Q: What is the target, and where does the binder sit?

A: It is a WGR domain-containing protein from an unclassified Bradyrhizobium, possibly just one domain of it. A 78-residue minibinder lies against several of its strands and the neighbouring loops. All structures and outcomes here are computed, not measured.

Q: Here is the target: MALQFHRAVEHLEVWSASSNGFSFVITYESPNGPGFHGRPGYMASWRPLRVSKGATKIGGSPFDTFAQAEEACNAMLMHLQTHR

And the starting binder: GEVVKGKPPTEEDLKELRRQASRELEKERREGKNYPAELLRRVKRLARKYKNVSIELLFDKDGRIKAVIIEPIEEEEQ

Backbone model:
Amino acid sequence: MALQFHRAVEHLEVWSASSNGFSFVITYESPNGPGFHGRPGYMASWRPLRVSKGATKIGGSPFDTFAQAEEACNAMLMHLQTHR
Amino acid sequence: GEVVKGKPPTEEDLKELRRQASRELEKERREGKNYPAELLRRVKRLARKYKNVSIELLFDKDGRIKAVIIEPIEEEEQ
Repeated sequence: MALQFHRAVEHLEVWSASSNGFSFVITYESPNGPGFHGRPGYMASWRPLRVSKGATKIGGSPFDTFAQAEEACNAMLMHLQTHR
Repeated sequence: GEVVKGKPPTEEDLKELRRQASRELEKERREGKNYPAELLRRVKRLARKYKNVSIELLFDKDGRIKAVIIEPIEEEEQ
């Protein structure tokens, strides 16, 4: 099943979704934002929900489009489900 | 005292909880506040009528609260 992302904050480019005990967050890093360091794009990360651990960046971040970040999150979800 | 256990939230419960958390964050920002522990406590209080809810704060690169991330935690099989 594909992740269903929702906007976490109305006026900010932050989205989250969860499935099967894993949380995914996509954010857009803008060149004009405070603390910008790196290339602009969509950053994707995941973390487990049942333990207190920090998020792990998904390889390929930053992505050029939101759809690419979503695809990476869905691929990571499939991988995590296989190695539970 | 007795601890009242909540129920798992429905999708509508999650939408409402996220809306409430967003309002708390907006209020925090309007008042010029950046107190992560206090904000987290307020959001956790809103959510205590539910079980299996994860609440996390996302911070920007300057250490200010950027978002409140709320996700349901699926129950494990017995």

How do they meet?

A: The target's strands offer nonpolar V14 and V25, polar S16 and S18, and charged R47, while its loops add H6, A8, V9, L12, N20, L49 and R50. The binder faces this site with its first helix, two strands and tail.

Q: What does A67R/I70H do to the binder?

A: The modelled interaction gets much weaker. Both positions are in the second strand, where A67 grazes target V9 and V14, and I70 grazes target H6. The variant has no reliable pose, but a long, charged arginine plausibly suits those valines badly.

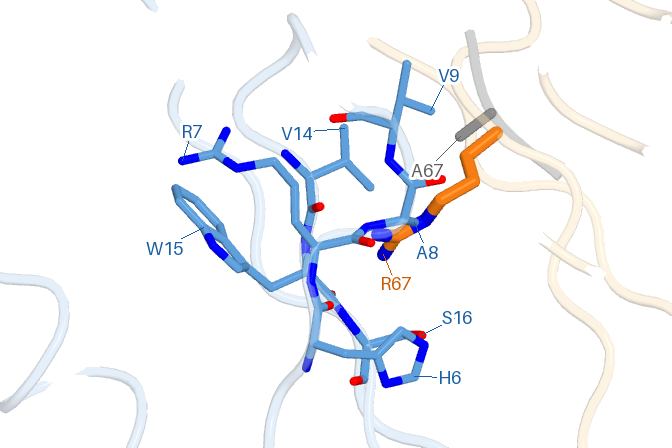
A67R overlaid on the earlier pose near target A8, V9 and V14, with the old side chain gray, the new one orange and target residues blue. In every panel, a dashed line is a polar contact in that particular model; only those that persist from model to model count as bonds in the text.

Q: And K5G/Q20E/R29K/Y35L?

A: Predicted binding is about the same, so the start remains the current lead. Helix residue 29 loses a faint touch on target L12, and the other three make no lasting contact before or after. Binder K61 picks up target H37, without evident benefit.

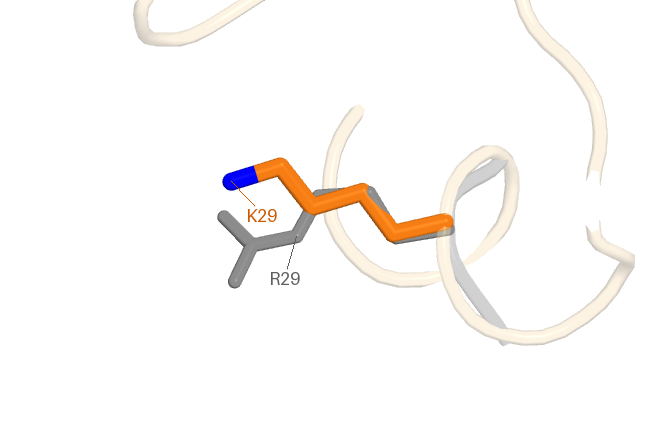
R29K, with the old binder overlaid on the new pose and no target residue close enough to draw.

Q: How about L58A/E71S, one in each strand?

A: It is a far poorer predicted binder, with no dependable placement. In the current lead, L58 rests on target V14, while E71 hydrogen-bonds to target S16, S18 and the backbone of A17. The shorter replacements probably cannot reach these partners.

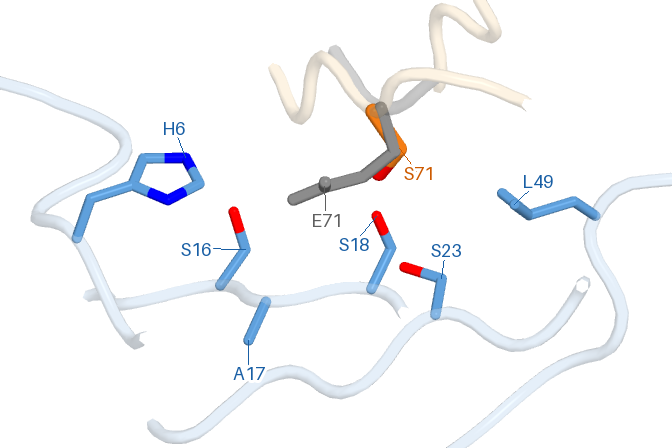
E71S beside target S16, A17 and S18.

Q: What happens with K5Y/S54R/E56L/L58I?

A: This design is expected to be a much weaker binder, and its pose is uncertain. In the first strand, leucine cannot keep E56's salt bridge to target R47. S54 skims that same arginine, so a positive charge there may repel it. Branching at 58 could also disturb packing on target V14.

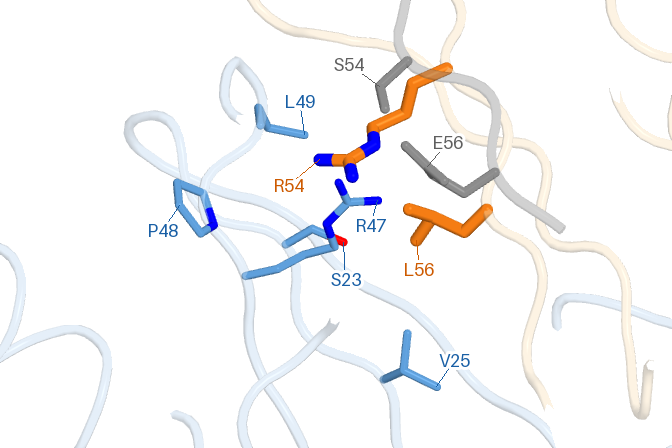
S54R and E56L near target R47 and L49.

Q: What of R18E/I73S?

A: The modelled interaction weakens greatly, leaving no trustworthy pose. Helix residue R18 normally lies against target H6 and hydrogen-bonds to it, while I73 in the tail leans on target L49 and R50. Reversing the charge of one or shrinking the nonpolar surface of the other could be responsible.

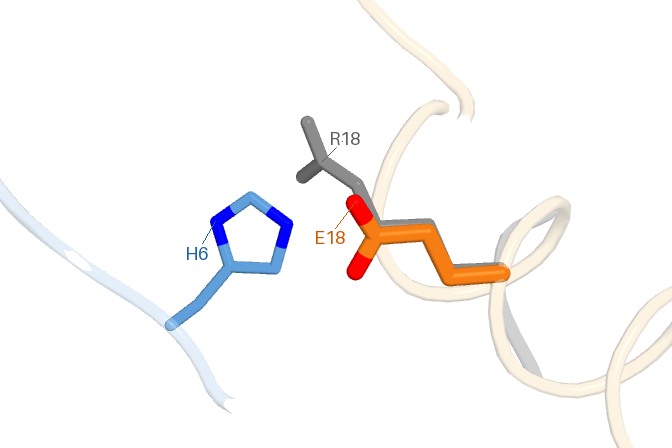
R18E overlaid on the earlier pose, beside target H6.

Q: How does K61R/I70M/I73F/E74Q fare?

A: It is a poorer predicted binder. Loop residue 61 moves from target G35 to H37, M70 still only brushes target H6, and F73 keeps the isoleucine's partners. Q74 retains its backbone hydrogen bond to target R50 but loses the bond to target N20's backbone, a possible cause.

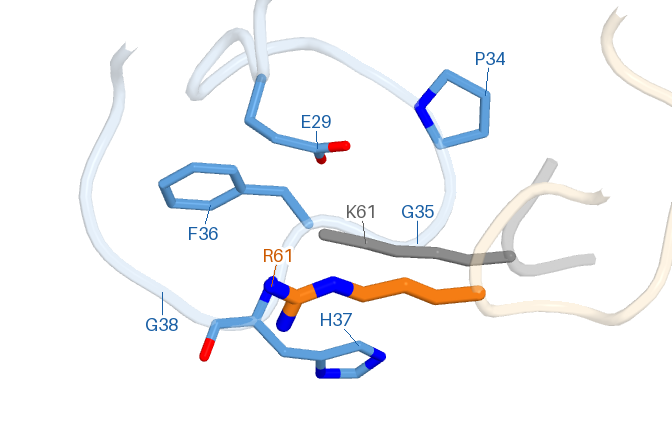
K61R near target G35 and H37.

Q: And S22Q/L58I/K61E/I70H?

A: A much weaker binder is expected. Beforehand, L58 and K61 sit against target V14 and G35, while S22 and I70 just reach target A8 and H6. No clear pose emerges afterwards. L58I and I70H each appear in an earlier large setback, but neither is isolated.

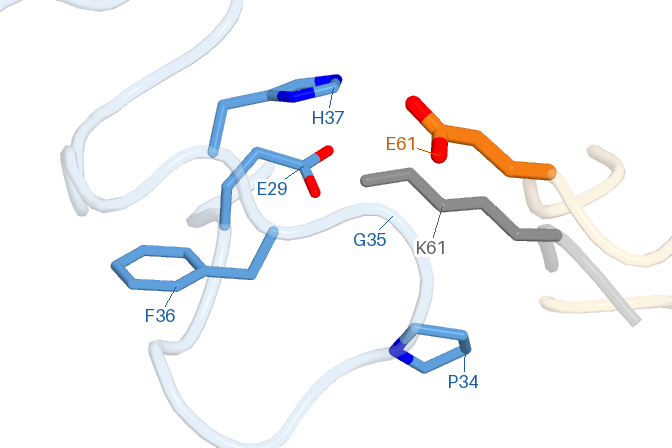
K61E near target P34, G35 and H37.

Q: What comes of S54N/E71M?

A: The modelled interaction becomes far weaker, and the binder cannot be placed reliably. S54 has only glancing contact with target R47 and L49, so suspicion falls on E71M. Methionine is similar in length to glutamate but lacks the oxygens that accept hydrogen bonds from the target's serines.

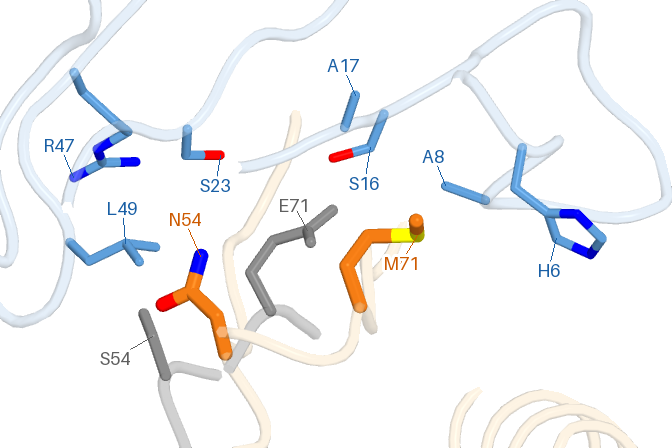
E71M and S54N near target S16, A17, R47 and L49.

Q: What about K61A/E71R?

A: This too is a far poorer predicted binder, without a settled pose. Alanine removes the long side chain that meets target G35. Arginine puts a bulky hydrogen-bond donor in place of the acceptor facing target S16 and S18, probably a mismatch.

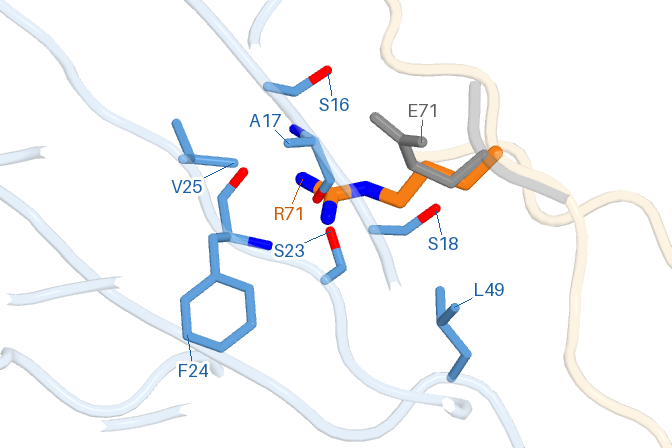
E71R overlaid on the earlier pose, near target S16, A17 and S18.

Q: How does I70F/E74L compare with the current lead?

A: It is expected to be a weaker binder. F70 hardly engages target H6, much like the isoleucine. L74 keeps the backbone bond to target R50, but its nonpolar side chain cannot bond to target N20. The same loss accompanies E74Q, suggesting that the carboxylate matters.

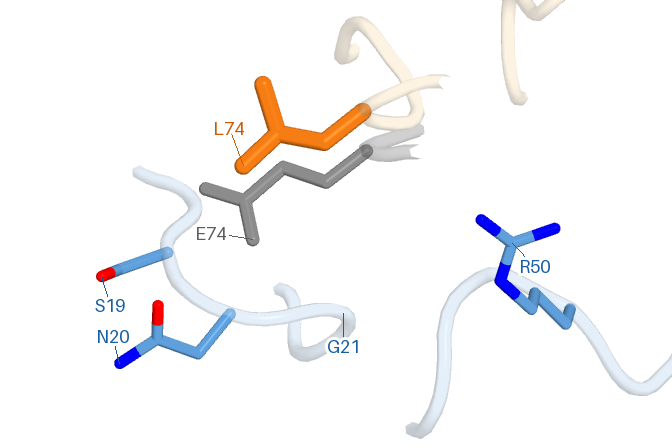
E74L beside target N20 and R50.

Q: What does G6L/K15R/S22N/Y35K do?

A: The modelled interaction gets stronger, and this becomes the current lead. In the first helix, S22 only skims target A8, whereas the longer asparagine hydrogen-bonds to its backbone. The other three make no persistent contact either way, so S22N is the likeliest contributor, though all four carry forward.

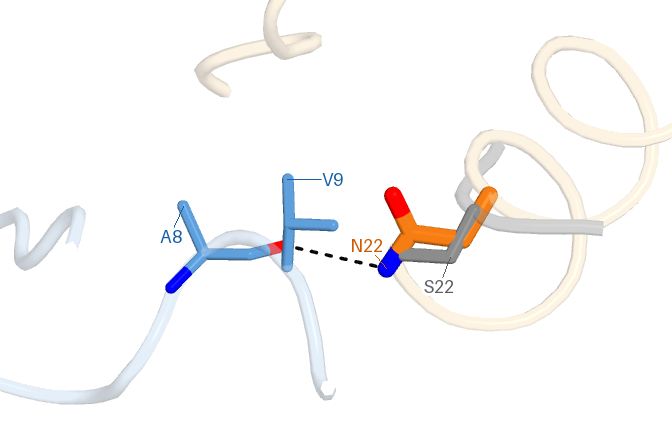
S22N beside target A8 and V9.

Q: And T10S/A67V on top of that?

A: It is a better predicted binder and takes over as the current lead. Where alanine scarcely reaches target V9 and V14, valine nestles among target A8, V9, L12 and V14. Binder N22 also settles against target V9. Loop residue 10 stays off the target, so better filling of this nonpolar patch is the probable explanation.

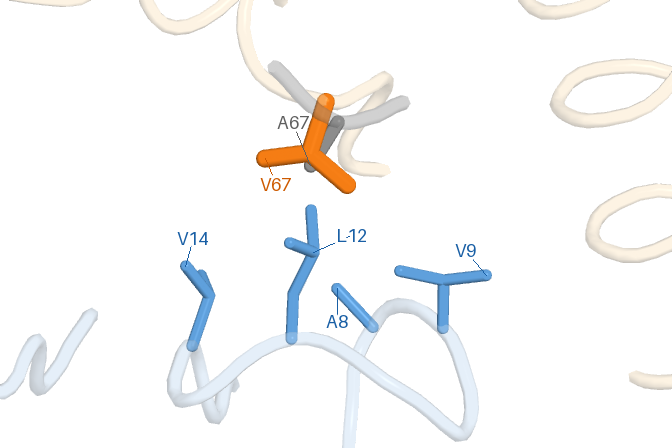
A67V among target A8, V9, L12 and V14.

Q: What about E11P/A37S, one in each helix?

A: The modelled interaction gets weaker. Neither position has a stable target contact before or after. In the tail, P72 gains a backbone hydrogen bond to target S18, while E76 stops packing against target R50. The changes may alter the helices, but the contacts give no clear explanation.

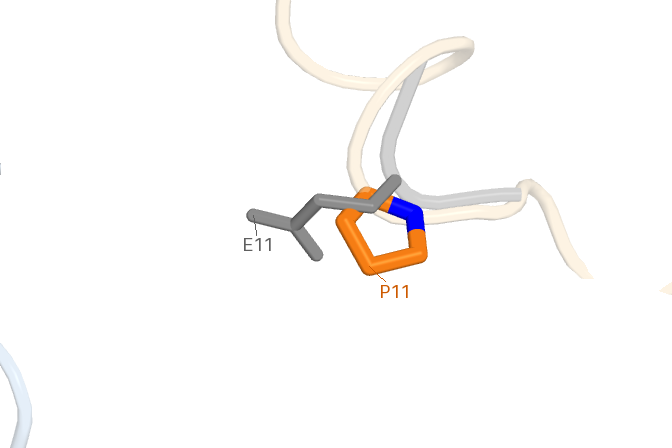
E11P, with no target residue near enough to show.

Q: How does Q20E/E28M turn out?

A: It is expected to be a stronger binder, and both changes join the current lead. These first-helix positions make no steady contact in either form, so contacts do not explain the gain. Q20E also appears in the earlier neutral design, among different changes.

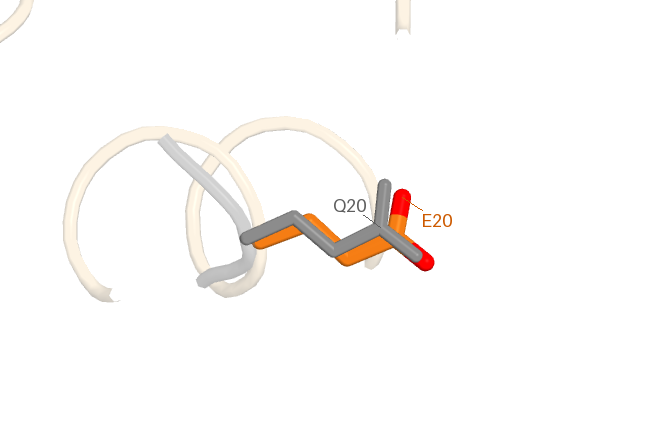
Q20E, with no target residue within drawing range.

Q: What happens with R18G/S54T/V68T/I73L?

A: The result is a far poorer predicted binder with no credible pose. Glycine removes the side chain that holds target H6 and may loosen the helix, while leucine could fit differently against target L49 and R50. Strand residues S54 and V68 have only slight contact to lose, with target L49 and A8 respectively.

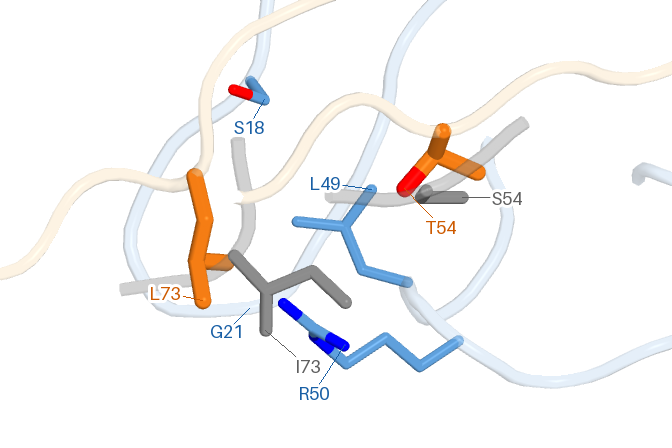
I73L and S54T near target L49 and R50.

Q: And R18F/V67A/E74N/E76A?

A: The modelled interaction gets much weaker, and the pose is unresolved. Several supports are probably lost together: R18's hydrogen bond to target H6, V67's fit in the nonpolar patch, E74's bond to target N20 and E76's salt bridge to target R50. Their shares cannot be separated.

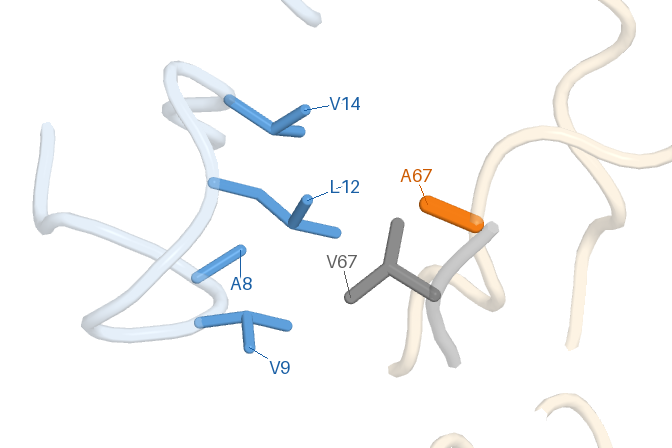
V67A among target A8, V9, L12 and V14.

Q: What does G1M/E56L/K61E/I69V give?

A: A far poorer predicted binder. L56 still lies against target R47, but the salt bridge is gone. Residue 69 trades target S16 for V25, and residue 1 stays clear. K61 has no regular partner in the current lead, while E61 hydrogen-bonds to target H37. The lost charge pair may outweigh that gain, consistent with the other design containing E56L.

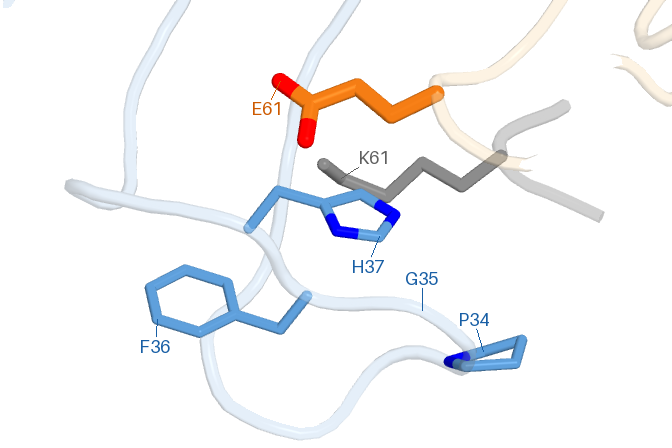
K61E beside target G35, F36 and H37.

Q: How about V67T/E76S?

A: It is expected to be a weaker binder. Threonine is shaped like valine but more polar, and keeps only target L12 from the nonpolar patch. S76 lets go of target R50, ending that salt bridge. Either loss could matter, even though binder I69 regains target V25.

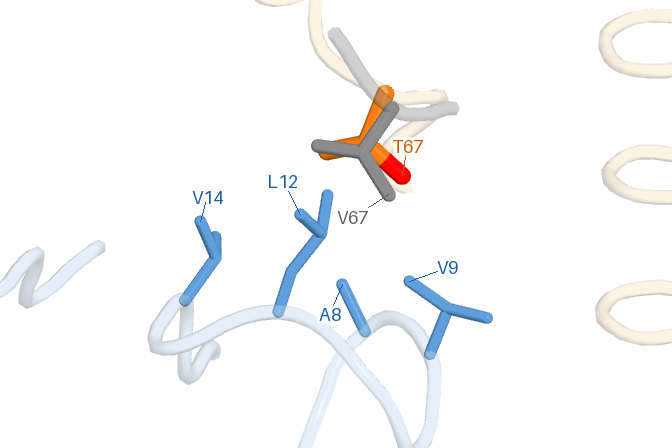
V67T near target A8, V9, L12 and V14.

Q: And N22Q/K61Q?

A: The modelled interaction weakens. Q22 rests on target V9 just as asparagine does, and Q61 adds contact with target G35, so the contacts leave this result unexplained.

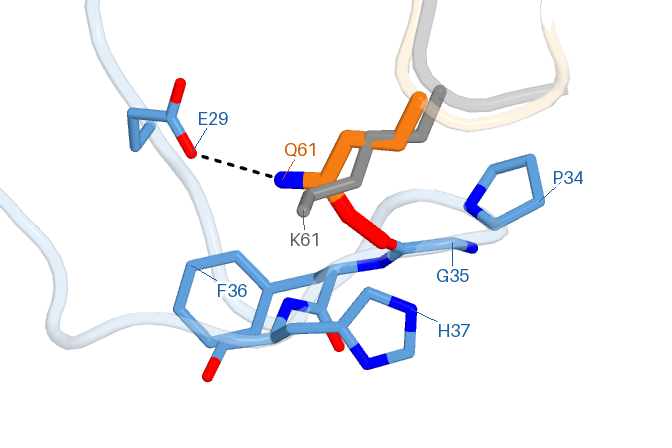
K61Q near target P34, G35 and H37.

Q: Which design comes out best overall?

A: The current lead, carrying G6L/T10S/K15R/Q20E/S22N/E28M/Y35K/A67V. It is a far better predicted binder than the start, and its interface is modelled with confidence.

Its sequence is: GEVVKLKPPSEEDLRELRREANRELEKMRREGKNKPAELLRRVKRLARKYKNVSIELLFDKDGRIKVVIIEPIEEEEQ

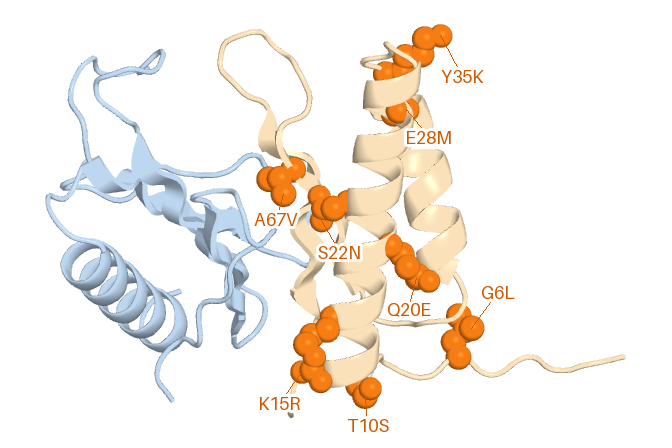
The whole final complex, with the target pale blue, the binder pale orange and side chains that differ from the start as orange spheres.

Q: What does this target want from a binder?

A: The predictions favor a compact nonpolar side chain, valine, at binder position 67, against target A8, V9, L12 and V14. Asparagine is favored at 22, where it ends up against target V9, although its initial bond to target A8 does not persist. K66, I69 and I73 supply packing on target V14, S16 and the L49 and R50 pair, respectively.

Among polar contacts, they favor arginine at 18 for target H6, and glutamates at 71 for target S16 and S18, at 74 for target N20's backbone, and at 56 and 76 for target R47 and R50.

They disfavor designs that replace R18, remove those carboxylates, or put a polar or charged residue at 67. Because every design combines changes, each single-position preference remains an inference.